Designing a helical minibinder against FlgD

An exposed helix poses an awkward chemical problem: its nonpolar side chains lie in a long strip among polar ones, so a partner must cover the former while leaving the latter hydrogen bonded. This site on FlgD, the bacterial basal-body rod modification protein, is largely such a surface, and the binder meets it with two helices in 63 residues. Every structure and binding outcome here is a computed prediction, and none has been measured.

Target sequence: MSVSATHNLLGKDDFLKLFVKQMQYQNPLNPMDNTEFASQLAQFSSLEQLTNISTQMNDLLIFQNSLHNTLTASFIGRNVKYGGEHEGGGTVTGITFENNLTFLIIDGKTKIRLSDIKEIS

Starting binder, the first working design: SNLYIIEELEEMVYKNFEKARKLAKEVKEKISGDPETQEKLKEIRELLKEIIEFQQEIVKLMQ

Here is the predicted structure of the unmutated complex.
């Protein structure tokens, strides 16, 4: 009873029509037909939920990328002071991304984590 | 500084995306109506709700 997602993307109304028709012509020699139909309906419901979730995840990821780009773009050309292992300062000339962490490039050479920034002027 | 907090919130957002993607893959590989599948779908929705809350806080801190 394995059903591929492409073969079972029936609309909710179509599923309900099939269910009503099956109830009207219930086969007493195979009473498990209703159980199989109910199982397929539950699988369709789970697939629909997953589809809605996937769309929402994608929308949230696009928004997150926009937030991050807006934040980091505001630093280009600005003077910063930073702490950490190599305390210093300079002008932000670029941005790089490594392992989901954002680094600022200072004066074209020094790579500093965003969280190490202490002042922006 | 707001930058420390923003970076931490972004890390939480990406961690929740990673968890949600893993759970979504598990559901996709075995589509079913089982209570286990429903619990995974519920967990994904809760992770996404948290992402929205983290993103709202990031926006607030950027103002």
């Amino acid at each position: 009873m394995s059903v591929s997602a492409t073969h079972n993307l029936l609309g909710k109304d179509d599923f309900l029509k099939l269910f009503v028709k099956q109830m009207q012509y219930q086969n007493p020699l195979n009473p498990m037909d209703n159980t199989e139909f109910a199982s397929q309906l539950a699988q369709f419901s789970s697939l629909e939920q997953l589809t809605n979730i996937s769309t929402q995840m994608n929308d949230l990821l696009i928004f997150q990328n926009s937030l991050h780009n807006t934040l980091t773009a505001s630093f280009i050309g600005r003077n910063v002071k930073y702490g950490g292992e190599h305390e210093g300062g300079g002008t932000v000339t670029g941005i790089t991304f490594e392992n989901n962490l954002t680094f600022l490039i200072i004066d074209g050479k020094t790579k500093i984590r965003l969280s190490d920034i202490k002042e922006i002027s | 500084s707001n930058l420390y907090i923003i970076e931490e919130l972004e890390e939480m957002v990406y961690k929740n995306f990673e968890k949600a993607r893993k759970l979504a893959k598990e559901v996709k590989e075995k589509i079913s109506g089982d209570p286990e599948t429903q619990e995974k779908l519920k967990e994904i929705r809760e992770l996404l709700k948290e992402i929205i809350e983290f993103q709202q806080e990031i926006v607030k801190l950027m103002q």

Mutations always refer to the binder. Does changing Glu10 to Val and Leu48 to Asn hurt binding? Glu10 hydrogen bonds to target Gln64 and His68, while Leu48 rests against target Gln56, Met57 and Leu60. No, predicted binding is essentially unchanged, and the working design stays. Val10 loses those bonds, but Asn48 makes one to target Gln56, so losses and gains may offset each other.

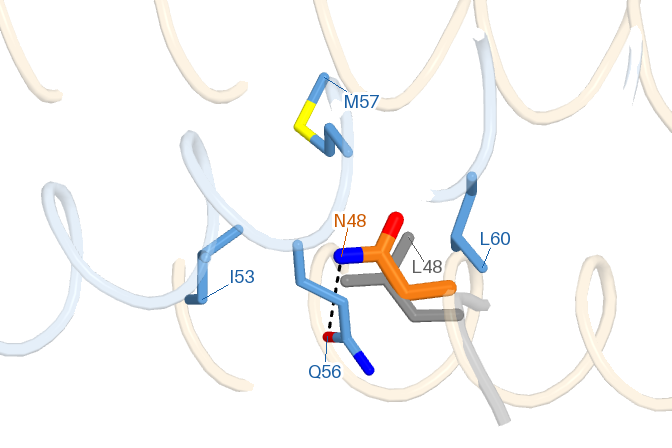
Leu48 to Asn, with the old side chain gray, the new one orange, and target Ile53, Gln56, Met57 and Leu60 blue. Throughout, dashed lines are the polar contacts of just the one model drawn; the text counts only contacts that most of the models share.

Is a variant with Glu11 to Arg and Ala24 to Pro better, worse or tied? Glu11 has no steady partner, and Ala24 only grazes target Leu50. It is predicted to be far worse and is dropped. No reliable bound arrangement emerges. Proline probably disrupts the first helix, since it lacks a backbone NH, although the arginine cannot be cleared of blame.

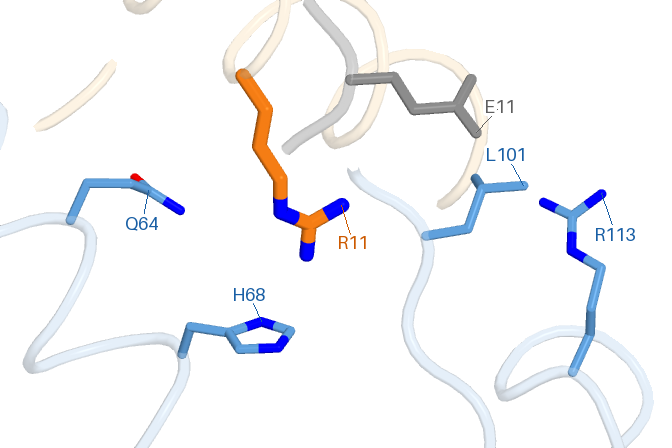
Glu11 to Arg, overlaid on the earlier pose, with target Gln64, His68, Leu101 and Arg113.

Is Leu3 to Phe with Ile51 to Trp deleterious? Leu3 contacts target Phe75 and Ile117, and Ile51 contacts target Leu60. Yes, the prediction is severely deleterious, and neither is kept. The binder can no longer be placed with confidence. Either ring may be too bulky for a space that suits an aliphatic side chain.

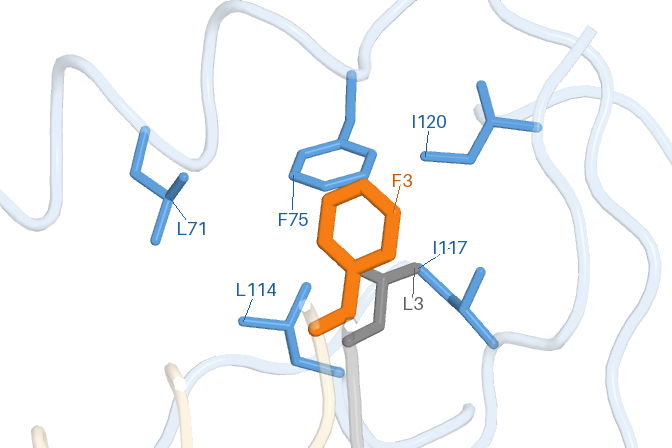
Leu3 to Phe among target Leu71, Phe75, Leu114, Ile117 and Ile120.

Does Lys28 to Gly, which removes a side chain lying against target Leu50, hurt binding? No, computed binding holds about level, and lysine stays. Glycine scarcely reaches that leucine, which suggests that this contact is dispensable.

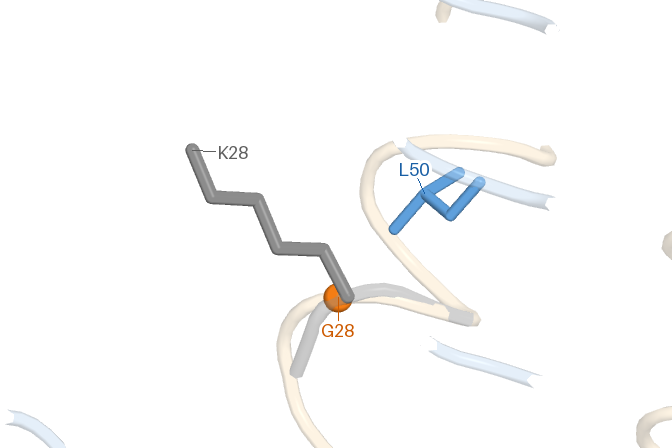
Lys28 to Gly beside target Leu50.

How does Tyr4 to Glu with Ile31 to Leu compare with the working design? Tyr4 touches target Ser115, and Ile31, in the connecting loop, touches target Gln43 and Leu47. The prediction is a tie, so neither is adopted. Glu4 finds no lasting contact, while Leu31 keeps both partners and adds target Ser46, apparently doing the same nonpolar job as its isomer.

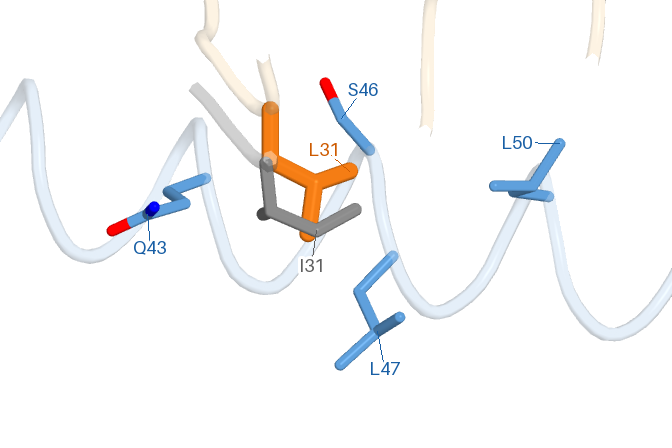
Ile31 to Leu with target Gln43, Ser46, Leu47 and Leu50.

Is it harmful to change Gly33 to Ile and Ile51 to Phe? Gly33, in the loop, brushes target Ala42, Gln43 and Ser46, and Ile51 sits against target Leu60. Yes, predicted binding suffers greatly, and the variant is discarded. It has no dependable pose. A second failure with a ring at position 51 suggests crowding there, but replacing a flexible loop glycine could also be responsible.

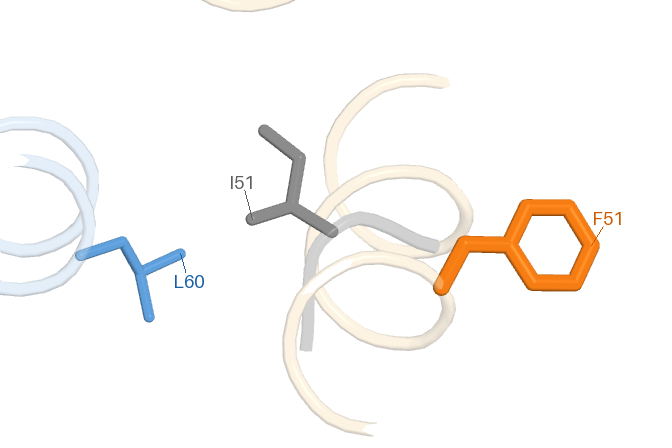
Ile51 to Phe, overlaid on the earlier pose, beside target Leu60.

Do Tyr4 to Phe and Arg21 to Lys weaken binding? These first-helix residues touch target Ser115 and Met57, respectively. No, modelled binding is much the same, and the working design stands. Phe4 makes no steady contact, while Lys21 still meets the methionine, plausibly because lysine and arginine offer similar hydrocarbon stems.

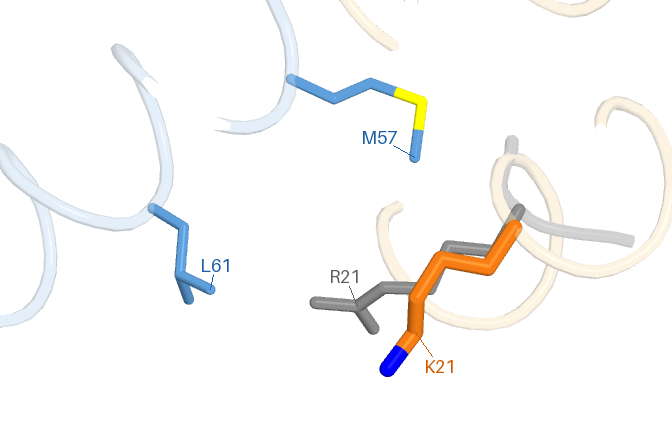
Arg21 to Lys near target Met57 and Leu61.

Is Tyr4 to Ala, which removes the ring beside target Ser115, a gain, a loss or a tie? It is a predicted tie and is not carried forward. Alanine has no stable partner. Together with the glutamate and phenylalanine variants, this implies that the tyrosine's contact contributes little.

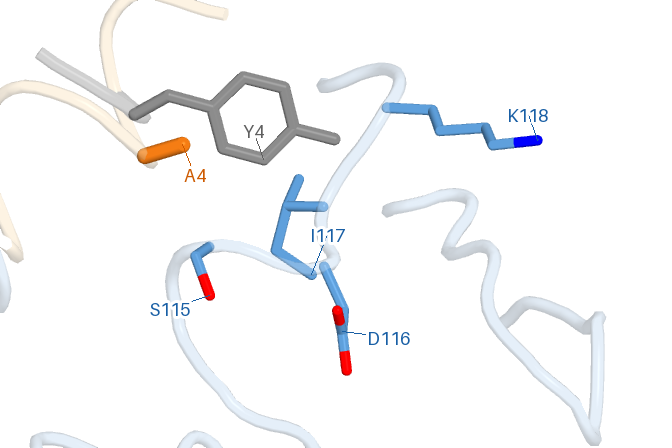
Tyr4 to Ala with target Ser115, Asp116, Ile117 and Lys118.

Is Ile52 to Lys with Ile58 to Met deleterious? On the second helix, Ile52 leans on target Leu60, while Ile58 only skims target Gln64 and Leu67. No, the pair is predicted to be advantageous and enters the working design. Met58 settles against target Leu67, whereas Lys52 hardly reaches target Leu60. The longer, flexible methionine may cover the nonpolar strip better, but neither mutation is tested alone, and first-helix contacts shift too.

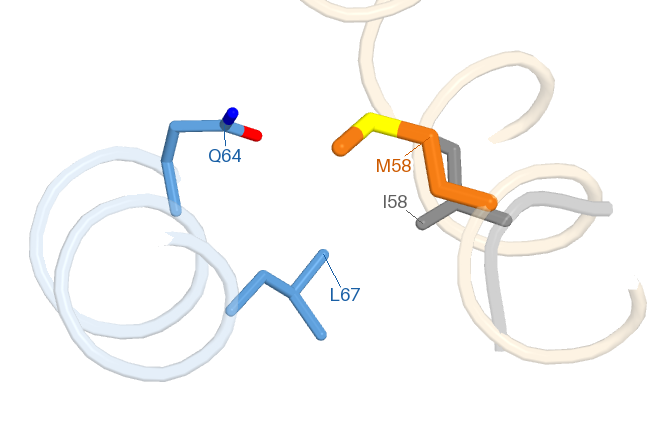
Ile58 to Met beside target Gln64 and Leu67.

Does binding suffer on changing Lys28 to His and Met62 to Phe? Lys28 touches target Leu50, and Met62 now touches target Leu67, Thr70 and Leu71. Yes, predicted binding falls sharply, and both are rejected. The new residues keep the same partners, so local contacts do not explain the fall. Binder Leu3 and Tyr4 lose contacts with target Leu114, Ser115 and Ile117, perhaps because a rigid ring shifts the binder.

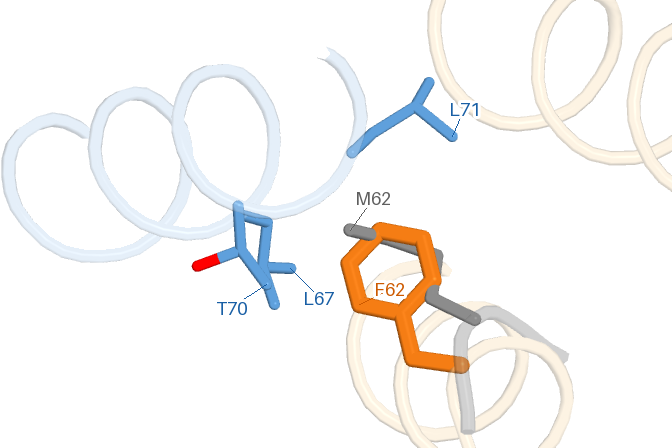
Met62 to Phe with target Leu67, Thr70 and Leu71, the old binder overlaid on the new pose.

Is Glu7 to Leu with Glu10 to Asp better, worse or tied? Glu7 forms a salt bridge with target Arg113 and hydrogen bonds to target Leu114 and Ser115, while Glu10 now bonds to target His68 and Thr102. The variant is predicted to be better and becomes the working design. Leu7 nestles among target Leu71, Phe75 and Leu114, and Asp10 bonds to target Gln64 and His68 while touching target Leu71. Burying nonpolar surface may outweigh the lost salt bridge, though the gain belongs to the pair.

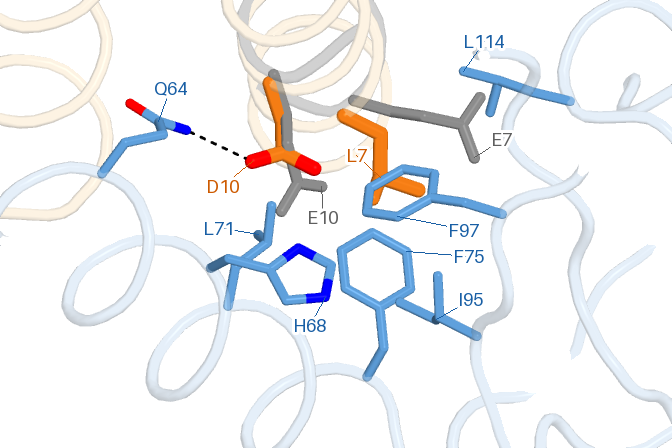
Glu7 to Leu and Glu10 to Asp with target Gln64, His68, Leu71, Phe75 and Leu114, the old binder overlaid on the new pose.

Is Met62 to Leu detrimental, given that the methionine now rests on target Thr70? No, it is computed to be neutral, and methionine remains. Leucine makes only glancing contact with target Leu67 and Leu71, so close packing at this helix end seems unnecessary.

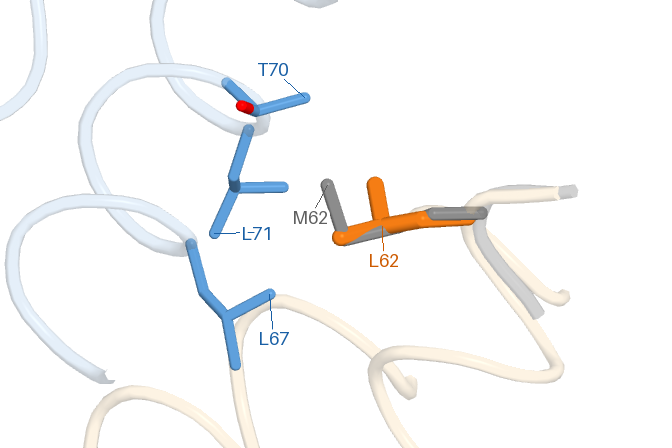
Met62 to Leu near target Leu67, Thr70 and Leu71.

Do Glu11 to Leu and Lys52 to Phe hurt binding? In the working design, Glu11 touches target Leu101, hydrogen bonds to target Thr102 and forms a salt bridge with target Arg113. Lys52 bonds to target Gln56 and lies against target Leu60. No, predicted binding hardly moves, and neither is kept. Leu11 meets target Ser115 and Phe52 retains target Leu60. The lost polar bonds may be worth little in competition with water, or new packing may compensate.

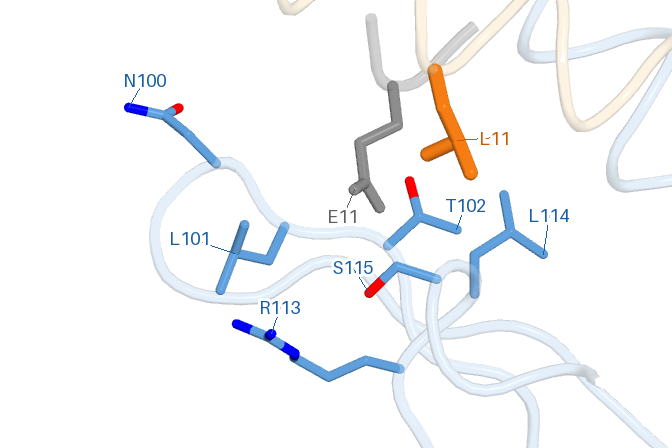
Glu11 to Leu with target Leu101, Thr102, Arg113 and Ser115.

Where does a variant with Leu7 to Met and Val13 to Asn stand? Leu7 contacts target Leu71, Phe75 and Leu114, and Val13 contacts target Gln64. It is far worse in the prediction and is set aside. With no trustworthy pose, the cause is uncertain: asparagine is polar and a poor helix former, while methionine may fit the nonpolar patch less well than leucine.

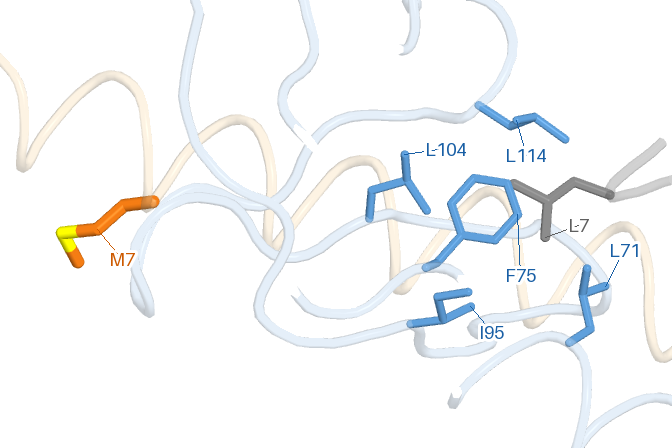
Leu7 to Met, overlaid on the earlier pose, with target Leu71, Phe75 and Leu114.

Is Leu48 to Ile deleterious where the leucine spans target Gln56, Met57 and Leu60? No, the modelled effect is neutral, and leucine stays. Isoleucine touches target Ile53 and Met57, apparently trading one part of the strip for another. The earlier asparagine variant also suggests tolerance here.

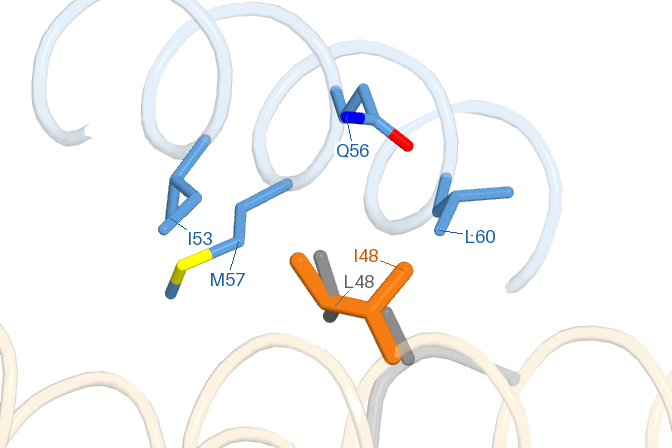
Leu48 to Ile among target Ile53, Gln56, Met57 and Leu60.

Does Ala20 to Gly, which removes a methyl group touching target Met57, hurt binding? Yes, the predicted loss is large, and alanine is retained. No convincing complex forms in the model, and this time a single mutation is responsible. Glycine probably both loosens the first helix and leaves a gap in the packing.

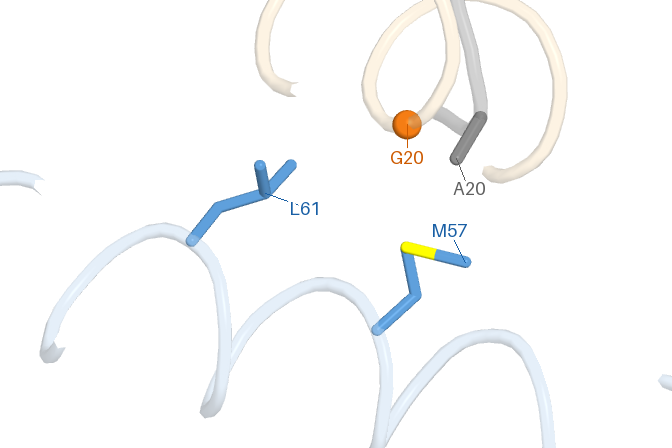
Ala20 to Gly beside target Met57 and Leu61.

Is Tyr4 to Met better, worse or tied, now that the tyrosine lies against target Leu114? It is predicted to be better and is kept. Met4 reaches target Ile117 and Ile120, where its flexible, nonpolar chain plausibly suits the branched side chains. Glutamate, phenylalanine and alanine find no such contact, although they are tried in an earlier working design.

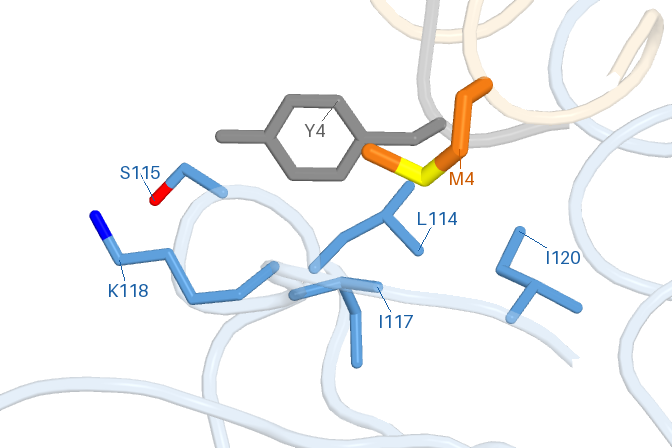
Tyr4 to Met with target Leu114, Ser115, Ile117, Lys118 and Ile120.

This last variant is the best overall and is predicted to bind far better than the start, with a confidently modelled interface. It carries Tyr4 to Met, Glu7 to Leu, Glu10 to Asp, Ile52 to Lys and Ile58 to Met.

Final sequence: SNLMIILELDEMVYKNFEKARKLAKEVKEKISGDPETQEKLKEIRELLKEIKEFQQEMVKLMQ

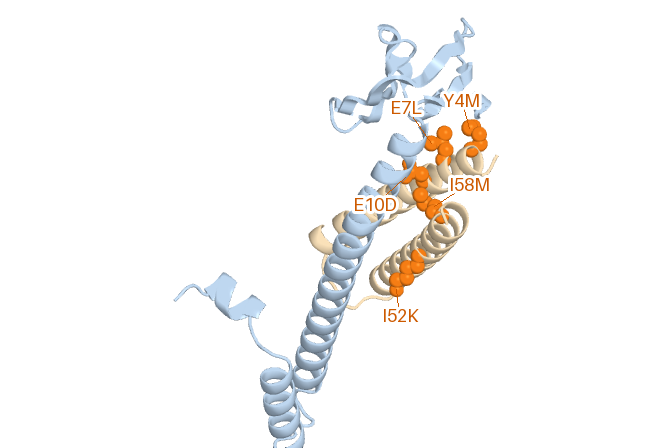
The final complex, with the target pale blue, the binder pale orange and side chains that differ from the start as orange spheres.

The predictions favor nonpolar cover along the whole site. Binder Leu3, Met4, Ile6 and Leu7 supply flexible or branched side chains for target Leu71, Leu114, Ile117 and Ile120. In the middle, binder Phe17, Ala20, Leu48 and Ile51 surround target Met57 and Leu60. Binder Val27, Ile31, Leu41 and Ile44 cover target Leu47, Leu50 and Ile53, while binder Met58, Val59 and Met62 gather around target Leu67. Polar partners complete the fit: binder Asp10 and Gln55 bond to target Gln64, Asp10 also to target His68, and binder Gln38 and Arg45 to target Gln49. Several of these positions are never mutated, so their importance rests on the modelled structure alone.

The predictions tolerate some variation at binder positions 21, 31, 48 and 52, and most clearly disfavor glycine at 20. They also caution against aromatic rings at 51 or 62 and against proline or asparagine within the first helix, though these warnings come from paired mutations in which the partner may share the blame.